This page follows a nanobody (VHH) against a response regulatory domain-containing protein from the Rhizobium/Agrobacterium group; the sequence used may be one domain of it. Such domains are the receiver parts of bacterial two-component signaling. Every structure here was modeled, and every verdict on binding is a prediction read from the modeled interface, not a measurement.

Target sequence: MDIDVQKDRTIVAIAADDAMLRSLAFALGVEGFHVLGCASWRAARPLIAGSVCVIVDVDICRKDADARRSLEDSANRIIVLTDGMPSPEAARNHRLVAKPLEGSDILAEVDRFRRALGTNT

Starting nanobody: QVQLVESGGGLVQAGGSLRLSCAVSGRTSDIKAMGWFRQAPGKEREFVATIVWSIGNTLYADSVKGRFTISRDTAKNMVFLQMNSLKIEDTALYYCAVALFFLHDDAGKTSRYTYWGQGTQVTVSS

The predicted pose of the binder on its target:
Amino acid sequence: MDIDVQKDRTIVAIAADDAMLRSLAFALGVEGFHVLGCASWRAARPLIAGSVCVIVDVDICRKDADARRSLEDSANRIIVLTDGMPSPEAARNHRLVAKPLEGSDILAEVDRFRRALGTNT
Amino acid sequence: QVQLVESGGGLVQAGGSLRLSCAVSGRTSDIKAMGWFRQAPGKEREFVATIVWSIGNTLYADSVKGRFTISRDTAKNMVFLQMNSLKIEDTALYYCAVALFFLHDDAGKTSRYTYWGQGTQVTVSS
Repeated sequence: MDIDVQKDRTIVAIAADDAMLRSLAFALGVEGFHVLGCASWRAARPLIAGSVCVIVDVDICRKDADARRSLEDSANRIIVLTDGMPSPEAARNHRLVAKPLEGSDILAEVDRFRRALGTNT
Repeated sequence: QVQLVESGGGLVQAGGSLRLSCAVSGRTSDIKAMGWFRQAPGKEREFVATIVWSIGNTLYADSVKGRFTISRDTAKNMVFLQMNSLKIEDTALYYCAVALFFLHDDAGKTSRYTYWGQGTQVTVSS
């Protein structure tokens, strides 16, 4: 019996900026999360089902139609990192965290998704 | 401060199978992915397969898809490579490696792997 899958501790992070992905991995890793970094939405797709949520840089949403379509589905567990500019791509039904990132803001949003997964007991 | 020991290499005829094992010891709590790479004489070390430690997702080089299977045992801190339908071109020194940070788009790049074993030789004869 394989009990090693750690979906409730796994986060997919999507950004073109390698330094941003490393910062997220460090900040969330201190809290016990496993961050899987991807530079594109396409690379992330097969990993999403194994994660508690997705953190995506708004720049990915601006460039990728599949990412934008995924944001429209309110069942998807997505946090969008915004840059302070108006972002119609990111506004609907998703939680927004403005850059520059503060670890407590990101952690609070991740914990909301984790608690939601646990409330179906 | 992670140590890796490969085993299971050897001489095998084309069409045959081998199973490689890699045991990981030391500070294993930070492992994010483990991979297999190989290096034939006169060639660069090339990606074979990787497995995401937390969720078990796998990635393969095109040259080995359908023939090789990577797997893990997280309780024993081991990774395996099952190699079927071996070809002469699979002859190489096979290395296992540990990544402390997983980036999907670079999963095949040696620079993303921090710790490496000494390698185990696989020789495929006709």

Residues are numbered sequentially along each chain, not by an antibody scheme.

The starting design sat on the target with CDR2 and CDR3. In CDR2, V52 lay against the target's L36, and I55 reached T10, L36, L47 and G50. S54 hydrogen-bonded to T10 and touched H34, while N57 hydrogen-bonded to the backbone of P46 and rested on L47. In CDR3, F102 and H104 both paired backbone to backbone with the target's strand residue G37, with F102 also against L36 and H104 against C38 and A43. L103 covered G37, and D105 hydrogen-bonded to the backbone of A39. At the edge, F101 met L21, R22 and A25, and R112 formed a salt bridge with D18 despite having the like-charged R22 nearby.

Each trial below changed the parent sequence, meaning the best design so far.

## Trial 1: K32H + H104Q

K32 in CDR1 only grazed the target's H34. H104 in CDR3 paired with the G37 backbone and sat against C38 and A43.

Against the target, K32H + H104Q was predicted to make for an essentially unchanged binder, and the parent sequence stayed as it was. H32 made a glancing contact with V35. Q104 kept the G37 pairing and C38 but traded A43 for L47, and the binder's D105 gained a hydrogen bond to S40. The preserved backbone pairing probably helps explain the small effect.

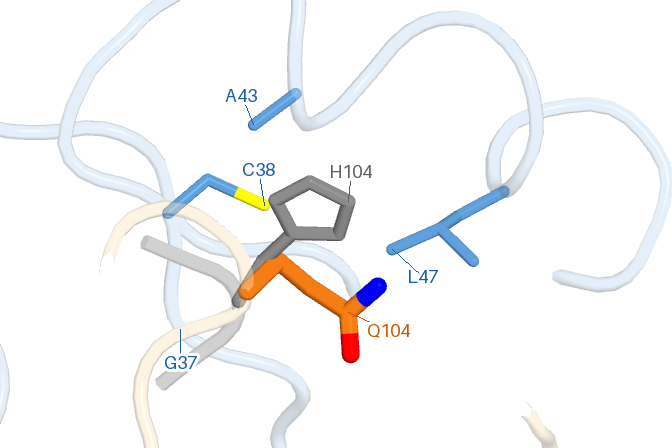
H104Q beside the target's G37, C38, A43 and L47, with the old side chain in gray, the new one in orange and target residues in blue. The close-ups each come from a single predicted structure, whose polar contacts are dashed; a bond that most other predictions lack is treated as absent in the text.

## Trial 2: I55V + H104Q

I55 in CDR2 filled a greasy spot formed by the target's T10, L36, L47 and G50. H104 was the same CDR3 residue as before, paired with G37.

I55V + H104Q was predicted to make binding stronger, by a plain margin, and both mutations entered the parent sequence. V55 now touched V5, H34 and L36. Q104 held G37, C38 and A43 and added L47, L103 reached A39, and D105 gained hydrogen bonds to S40 and its backbone. In exchange, V52 lost L36, S54 lost its bond to T10, and N57 lost its bond to P46. The fuller CDR3 contacts may have outweighed the CDR2 losses, but the pair was not separated.

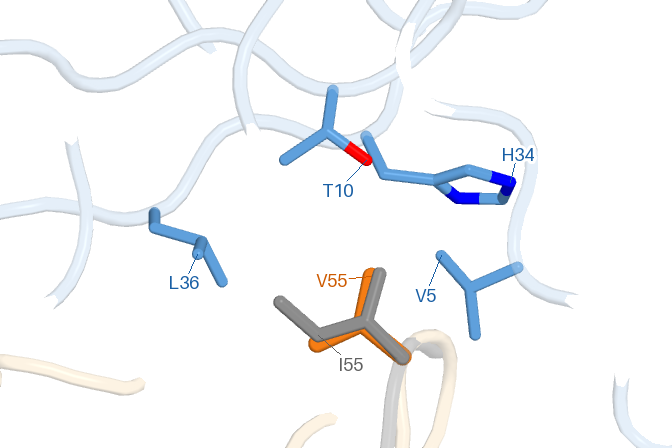
I55V near the target's V5, T10, H34 and L36, with the old binder laid onto the new pose.

## Trial 3: V55I + L103R + Q104N + R112L

V55I restored the original CDR2 residue. In CDR3, L103 lay against the target's G37, C38 and A39, Q104 paired with G37 and covered C38, A43 and L47, and R112 held its salt bridge with D18.

The flag on V55I + L103R + Q104N + R112L was a possible affinity loss, predicted to be large. The parent sequence was kept. The model settled on no pose firm enough to give new contacts. One likely problem was L103R, which put a long, charged side chain where a greasy one had met small, uncharged residues.

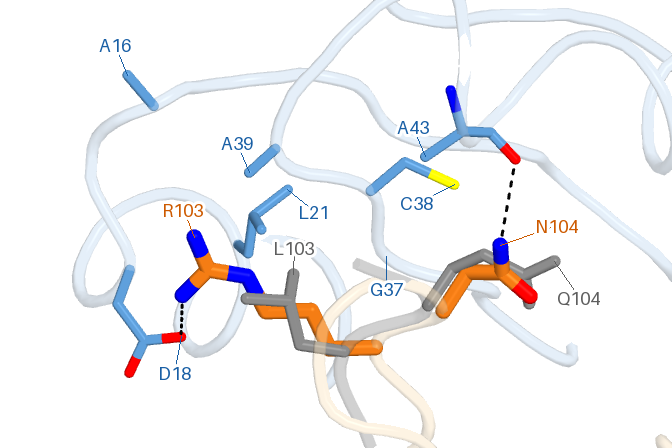
L103R and Q104N with the target's A16, D18, L21, G37, C38, A39 and A43.

## Trial 4: L103N + Q104I + R112L + T114D

L103, Q104 and R112 had the contacts described in Trial 3. T114, also in CDR3, had no steady contact with the target.

The predicted affinity flag for L103N + Q104I + R112L + T114D pointed down, plainly, so none of the four was carried forward. N103 kept only G37. I104 kept the backbone pairing, C38 and A43 but lost L47, and neither L112 nor D114 found a steady contact. The pose shifted: V52 gained L36, V55 swapped H34 for T10, N57 gained L47, and D105 lost its hydrogen bonds to S40. The smaller, polar asparagine probably gave up useful greasy contact at 103.

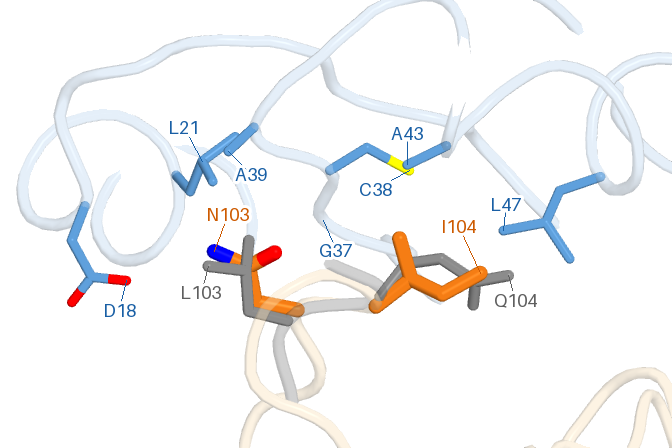
L103N and Q104I with the target's D18, L21, G37, C38, A39, A43 and L47.

## Trial 5: S54E + F101W + L103V + D105P

S54 in CDR2 touched the target's H34. In CDR3, F101 lay on L21 and R22, and L103 on G37, C38 and A39. D105 hydrogen-bonded to S40 and to the backbone of A39 and S40, and also rested on A39 and A43.

Relative to the parent sequence, the predicted affinity of the S54E + F101W + L103V + D105P binder was lowered, and by a lot. The parent sequence did not change. No dependable pose emerged, so the new contacts are unknown. D105P is a reasonable suspect, since proline has no acid group to replace those hydrogen bonds.

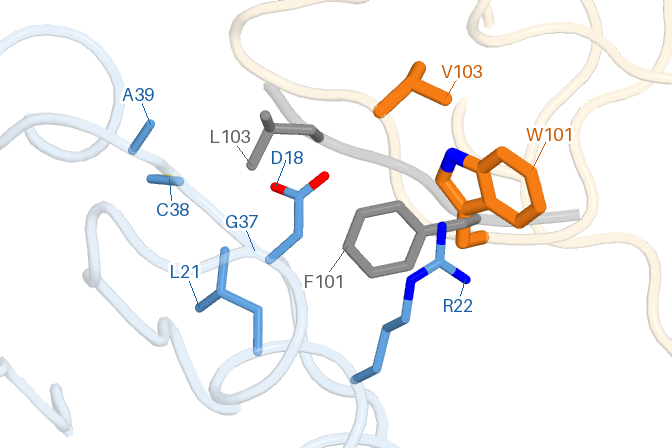
F101W and L103V near the target's D18, L21, R22, G37, C38 and A39, with the variant laid onto the earlier design's pose.

## Trial 6: S54R + V55P + L103G + D105E

S54 touched the target's H34, and its neighbor V55 touched V5, H34 and L36. L103 and D105 had the same CDR3 contacts as in Trial 5.

With S54R + V55P + L103G + D105E installed, the binder was predicted to prove far inferior, and the parent sequence stood. The modeled interface was too uncertain to read. L103G probably contributed, because glycine has no side chain to cover G37, C38 and A39.

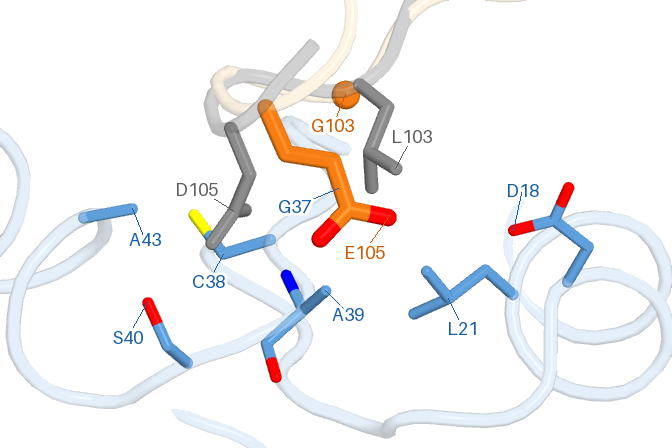
L103G and D105E near the target's D18, L21, G37, C38, A39, S40 and A43, with the variant laid onto the earlier design's pose.

## Trial 7: S29Y + F101D + F102W + R112Q

S29 in CDR1 had no steady contact. In CDR3, F101 lay on the target's L21 and R22, F102 just brushed G37, and R112 held the salt bridge with D18.

Against the target, S29Y + F101D + F102W + R112Q was predicted to make for a plainly better binder, and all four mutations joined the parent sequence. Y29 made a hydrogen bond to H34 through its own backbone. W102 covered L36 and paired backbone to backbone with G37, while D101 and Q112 had no steady contacts. In the shifted pose, K32 reached H34 and L36 and V52 reached L36, while S54 and V55 left H34 and L103 left A39. Tryptophan's large aromatic surface against L36 is a plausible source of gain, though no single mutation can be credited.

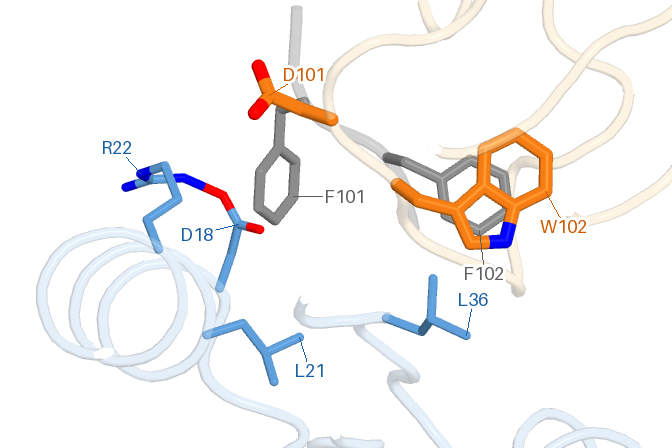
F101D and F102W with the target's D18, L21, R22 and L36.

## Trial 8: T28K + K32H

T28 in CDR1 had no steady contact. K32, in the same loop, now lay against the target's H34 and L36.

T28K + K32H was predicted to make binding no different, and the parent sequence was left alone. K28 found nothing steady to hold, and H32 kept H34 but lost L36. Elsewhere, the binder's D30 gained a hydrogen bond to H34, and L103 exchanged C38 for L21. The new polar contact may have offset the lost one.

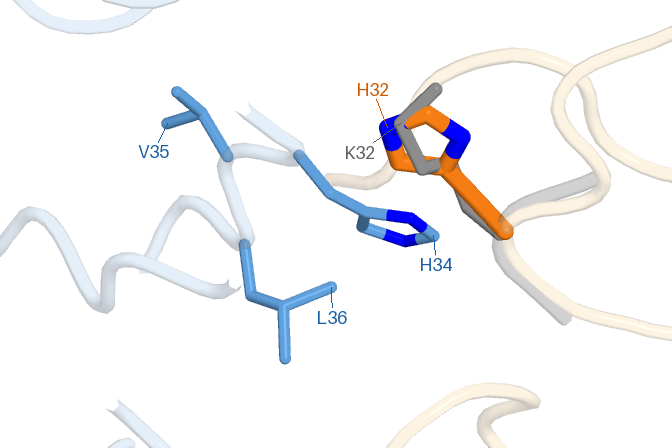
K32H with the target's H34, V35 and L36.

## Trial 9: K32H + Q104I

K32 touched the target's H34 and L36. Q104 paired with the G37 backbone and covered C38, A43 and L47.

The flag on K32H + Q104I was a possible affinity loss, predicted to be large, and neither mutation was kept. No trustworthy pose came back. K32H had made little difference in two other pairings, which points toward Q104I or the combination. The contacts do not explain why isoleucine would fail beside such nonpolar neighbors.

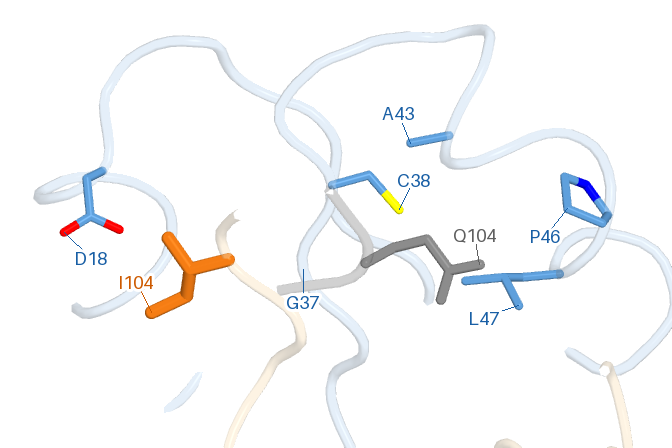
Q104I near the target's D18, G37, C38, A43, P46 and L47, with the variant laid onto the earlier design's pose.

## Trial 10: Y29F + V55A

Y29 hydrogen-bonded to the target's H34 through its backbone. V55 rested on L36 and G50.

The affinity flag for Y29F + V55A was predicted to be down, and far down, so the parent sequence was retained. F29 had no steady contact, and A55 only skimmed T10 and L36. The pose shifted: K32 lost H34 and L36, N57 lost P46, and S54 gained H34. Alanine's smaller side chain probably left too little greasy contact at 55.

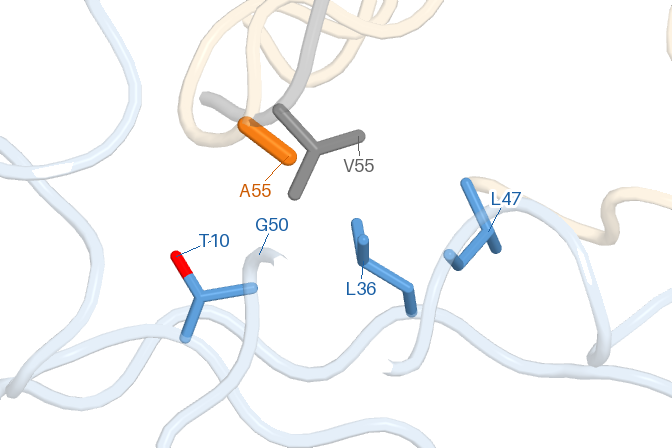
V55A with the target's T10, L36, L47 and G50.

## Trial 11: V55L + N57D

V55 rested on the target's L36 and G50. N57, further along CDR2, lay against P46 and L47.

Relative to the parent sequence, V55L + N57D was predicted to lower affinity greatly, and the parent sequence remained in place. The pose was too doubtful to describe. N57D may have hurt by setting a negative charge beside two nonpolar residues.

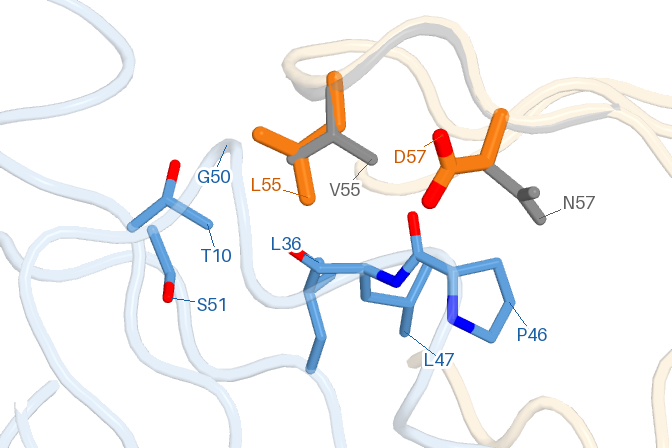
V55L and N57D near the target's T10, L36, P46, L47, G50 and S51, with the variant laid onto the earlier design's pose.

## Trial 12: V52Y + S54K

V52 lay against the target's L36 and L47. S54 hydrogen-bonded to T10 and touched it as well.

With V52Y + S54K installed, the binder was predicted to prove much inferior, and the mutations were dropped. The binder took up a different pose. Y52 still met L36 and L47, but K54 had no steady contact. The loss of serine's small polar contact with T10 to a long, charged side chain is one likely reason.

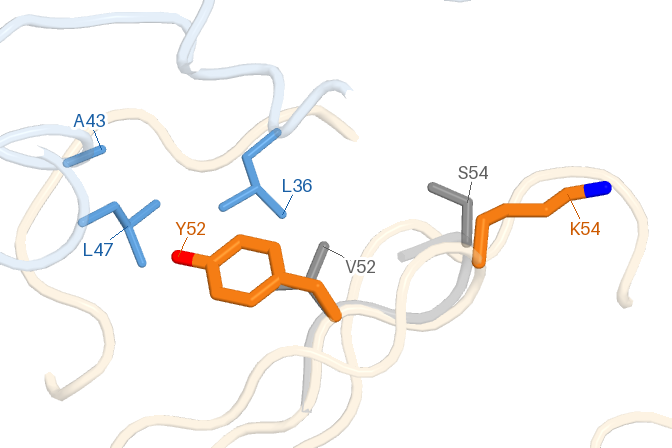
V52Y and S54K with the target's L36, A43 and L47, the old binder laid onto the new pose.

## Trial 13: K32V + V52D + L103F + Q104E

K32 touched the target's H34 and L36, and V52 touched L36 and L47. L103 lay on G37 and C38, and Q104 paired with G37 while covering C38, A43 and L47.

Against the target, K32V + V52D + L103F + Q104E was predicted to make for a far worse binder. The parent sequence carried on unchanged. The contacts could not be resolved with any confidence. V52D probably did harm, as it would place a charge against two leucines.

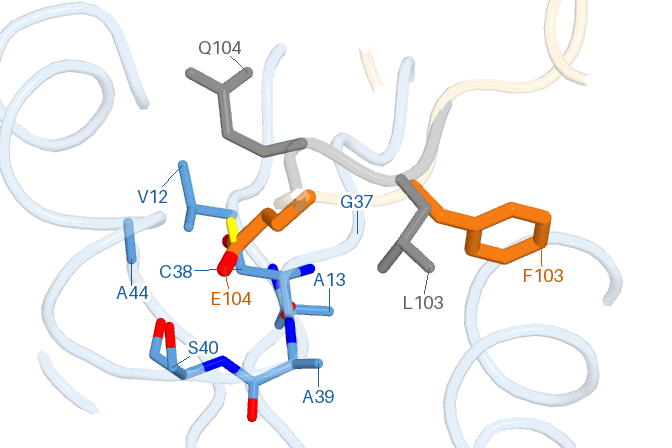
L103F and Q104E near the target's V12, A13, G37, C38, A39, S40 and A44, with the variant laid onto the earlier design's pose.

## Trial 14: Y29R + Q104R

Y29 held the target's H34 through its backbone hydrogen bond. Q104 had the same contacts as in Trial 13.

Y29R + Q104R was predicted to make binding much weaker, and the parent sequence was not altered. Again there was no reliable pose. Q104R probably suited the site poorly, bringing a positive charge to the nonpolar C38, A43 and L47.

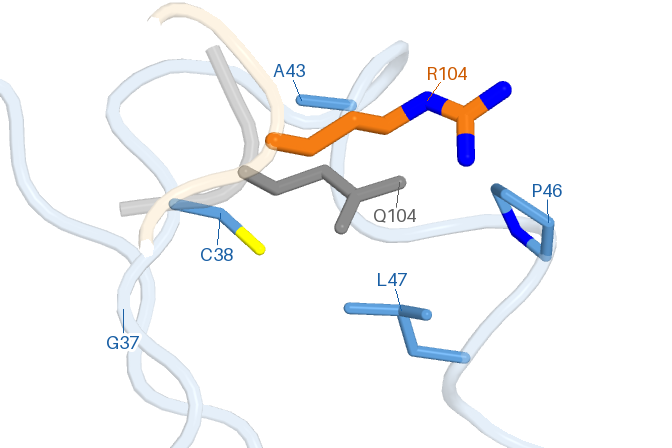
Q104R near the target's G37, C38, A43, P46 and L47, with the variant laid onto the earlier design's pose.

## Trial 15: V55Y + W102Y + L103I + Q104I

V55 rested on the target's L36 and G50. W102 covered L36 and paired with the G37 backbone, L103 lay on G37 and C38, and Q104 kept its pairing with G37 and its contacts with C38, A43 and L47.

The flag on V55Y + W102Y + L103I + Q104I was a possible affinity loss, with a large drop predicted, and the parent sequence was kept. The model could not place the interface securely. V55Y may have been too bulky for a spot that had held valine.

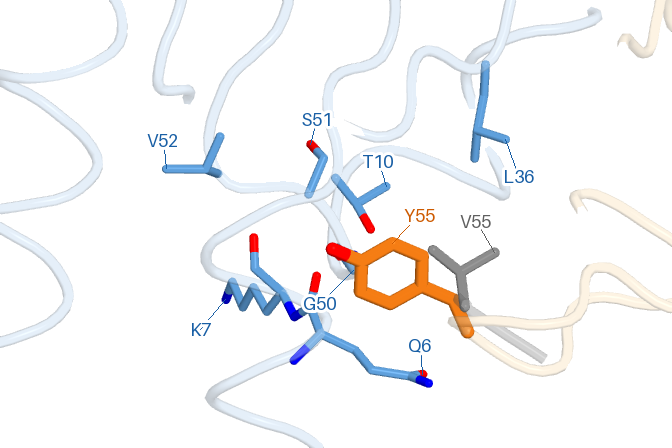
V55Y near the target's Q6, K7, T10, L36, G50, S51 and V52, with the variant laid onto the earlier design's pose.

## Trial 16: S54T + V55F + Q104A + D105N

S54 hydrogen-bonded to the target's T10, and V55 rested on L36 and G50. Q104 was placed as in Trial 15, and D105 hydrogen-bonded to S40 and the backbone of A39.

The affinity flag for S54T + V55F + Q104A + D105N was predicted to be strongly down, and nothing was carried forward. No clear set of contacts survived. Q104A may have contributed, since alanine is too short to replace all of glutamine's contacts.

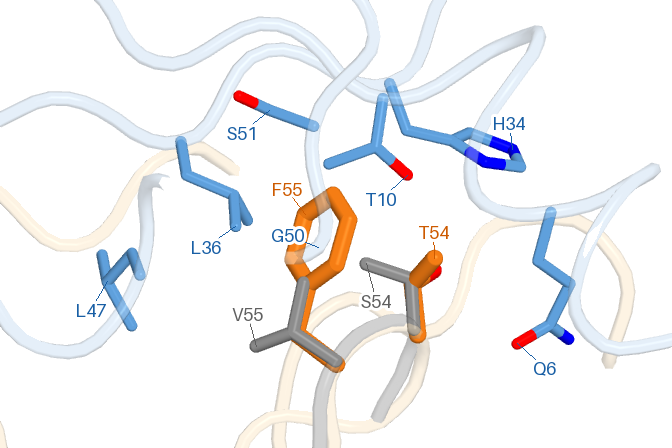
S54T and V55F near the target's Q6, T10, H34, L36, L47, G50 and S51, with the variant laid onto the earlier design's pose.

## Trial 17: L103I + D105E

L103 lay on the target's G37 and C38. D105 hydrogen-bonded to S40 and the backbone of A39, and rested on A39.

Relative to the parent sequence, L103I + D105E was predicted to lower affinity greatly, and the parent sequence stood. The pose was not dependable. Both swaps kept the general chemistry, so shape may have mattered: glutamate is longer than aspartate and may not fit the same hydrogen bonds.

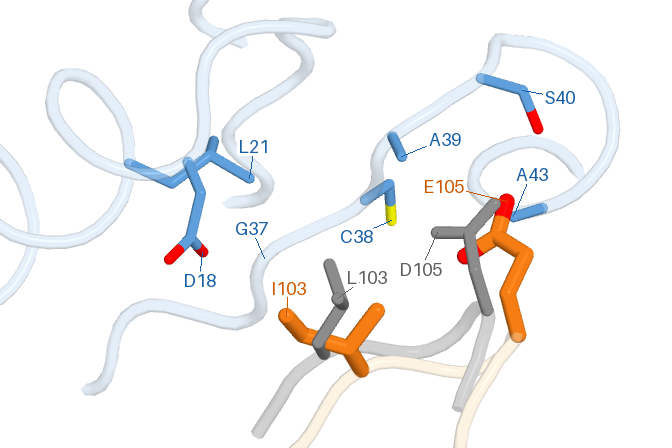
L103I and D105E near the target's D18, L21, G37, C38, A39, S40 and A43, with the variant laid onto the earlier design's pose.

## Final design

The best design overall was the parent sequence set in Trial 7, which carries S29Y, I55V, F101D, F102W, H104Q and R112Q. It was predicted to bind far better than the starting nanobody, with moderate confidence in its modeled interface.

Final nanobody: QVQLVESGGGLVQAGGSLRLSCAVSGRTYDIKAMGWFRQAPGKEREFVATIVWSVGNTLYADSVKGRFTISRDTAKNMVFLQMNSLKIEDTALYYCAVALDWLQDDAGKTSQYTYWGQGTQVTVSS

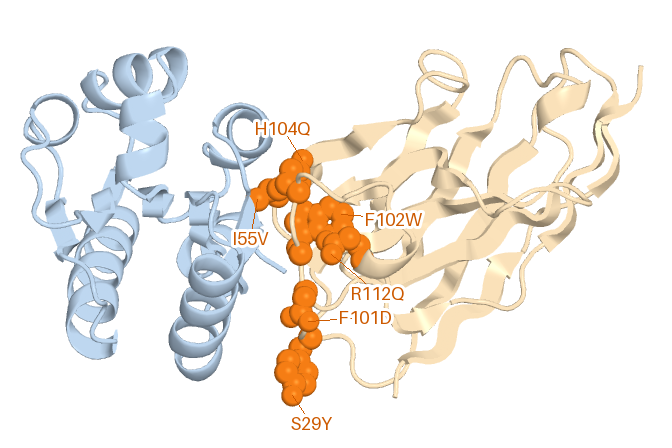
The whole final complex, with the target in pale blue, the binder in pale orange and the side chains that differ from the start as orange spheres.

## What this target wants from a binder

The predictions favor a CDR3 that pairs with the backbone of the target's G37 through positions 102 and 104, and a CDR2 that covers L36 and L47. Most mutations were tried in company, so these are leanings rather than isolated effects.

At 102, a large aromatic looks best: tryptophan came in with a gain, and tyrosine appeared only in a losing set. At 103, the predictions favor leucine, since polar, charged, smaller and other greasy replacements all sat in losing sets. At 104, glutamine is favored; histidine was workable at the start, while asparagine, isoleucine, alanine and either charge accompanied losses. At 105, aspartate is favored for its hydrogen bonds around A39 and S40, and even glutamate and asparagine came with losses.

In CDR2, 55 seems to want a compact greasy residue, with valine favored over smaller or bulkier ones. Position 52 also suits valine, 54 a small serine, and 57 an uncharged asparagine. Charges at any of these four are best avoided.

CDR1 is less settled. Tyrosine at 29 came in with a gain, though its contact uses the backbone, and lysine or histidine at 32 looked nearly interchangeable beside H34, except in the losing pair with Q104I. The salt bridge from R112 to D18 appears dispensable, because the best design lacks it, but leucine at 112 appeared only in losing sets.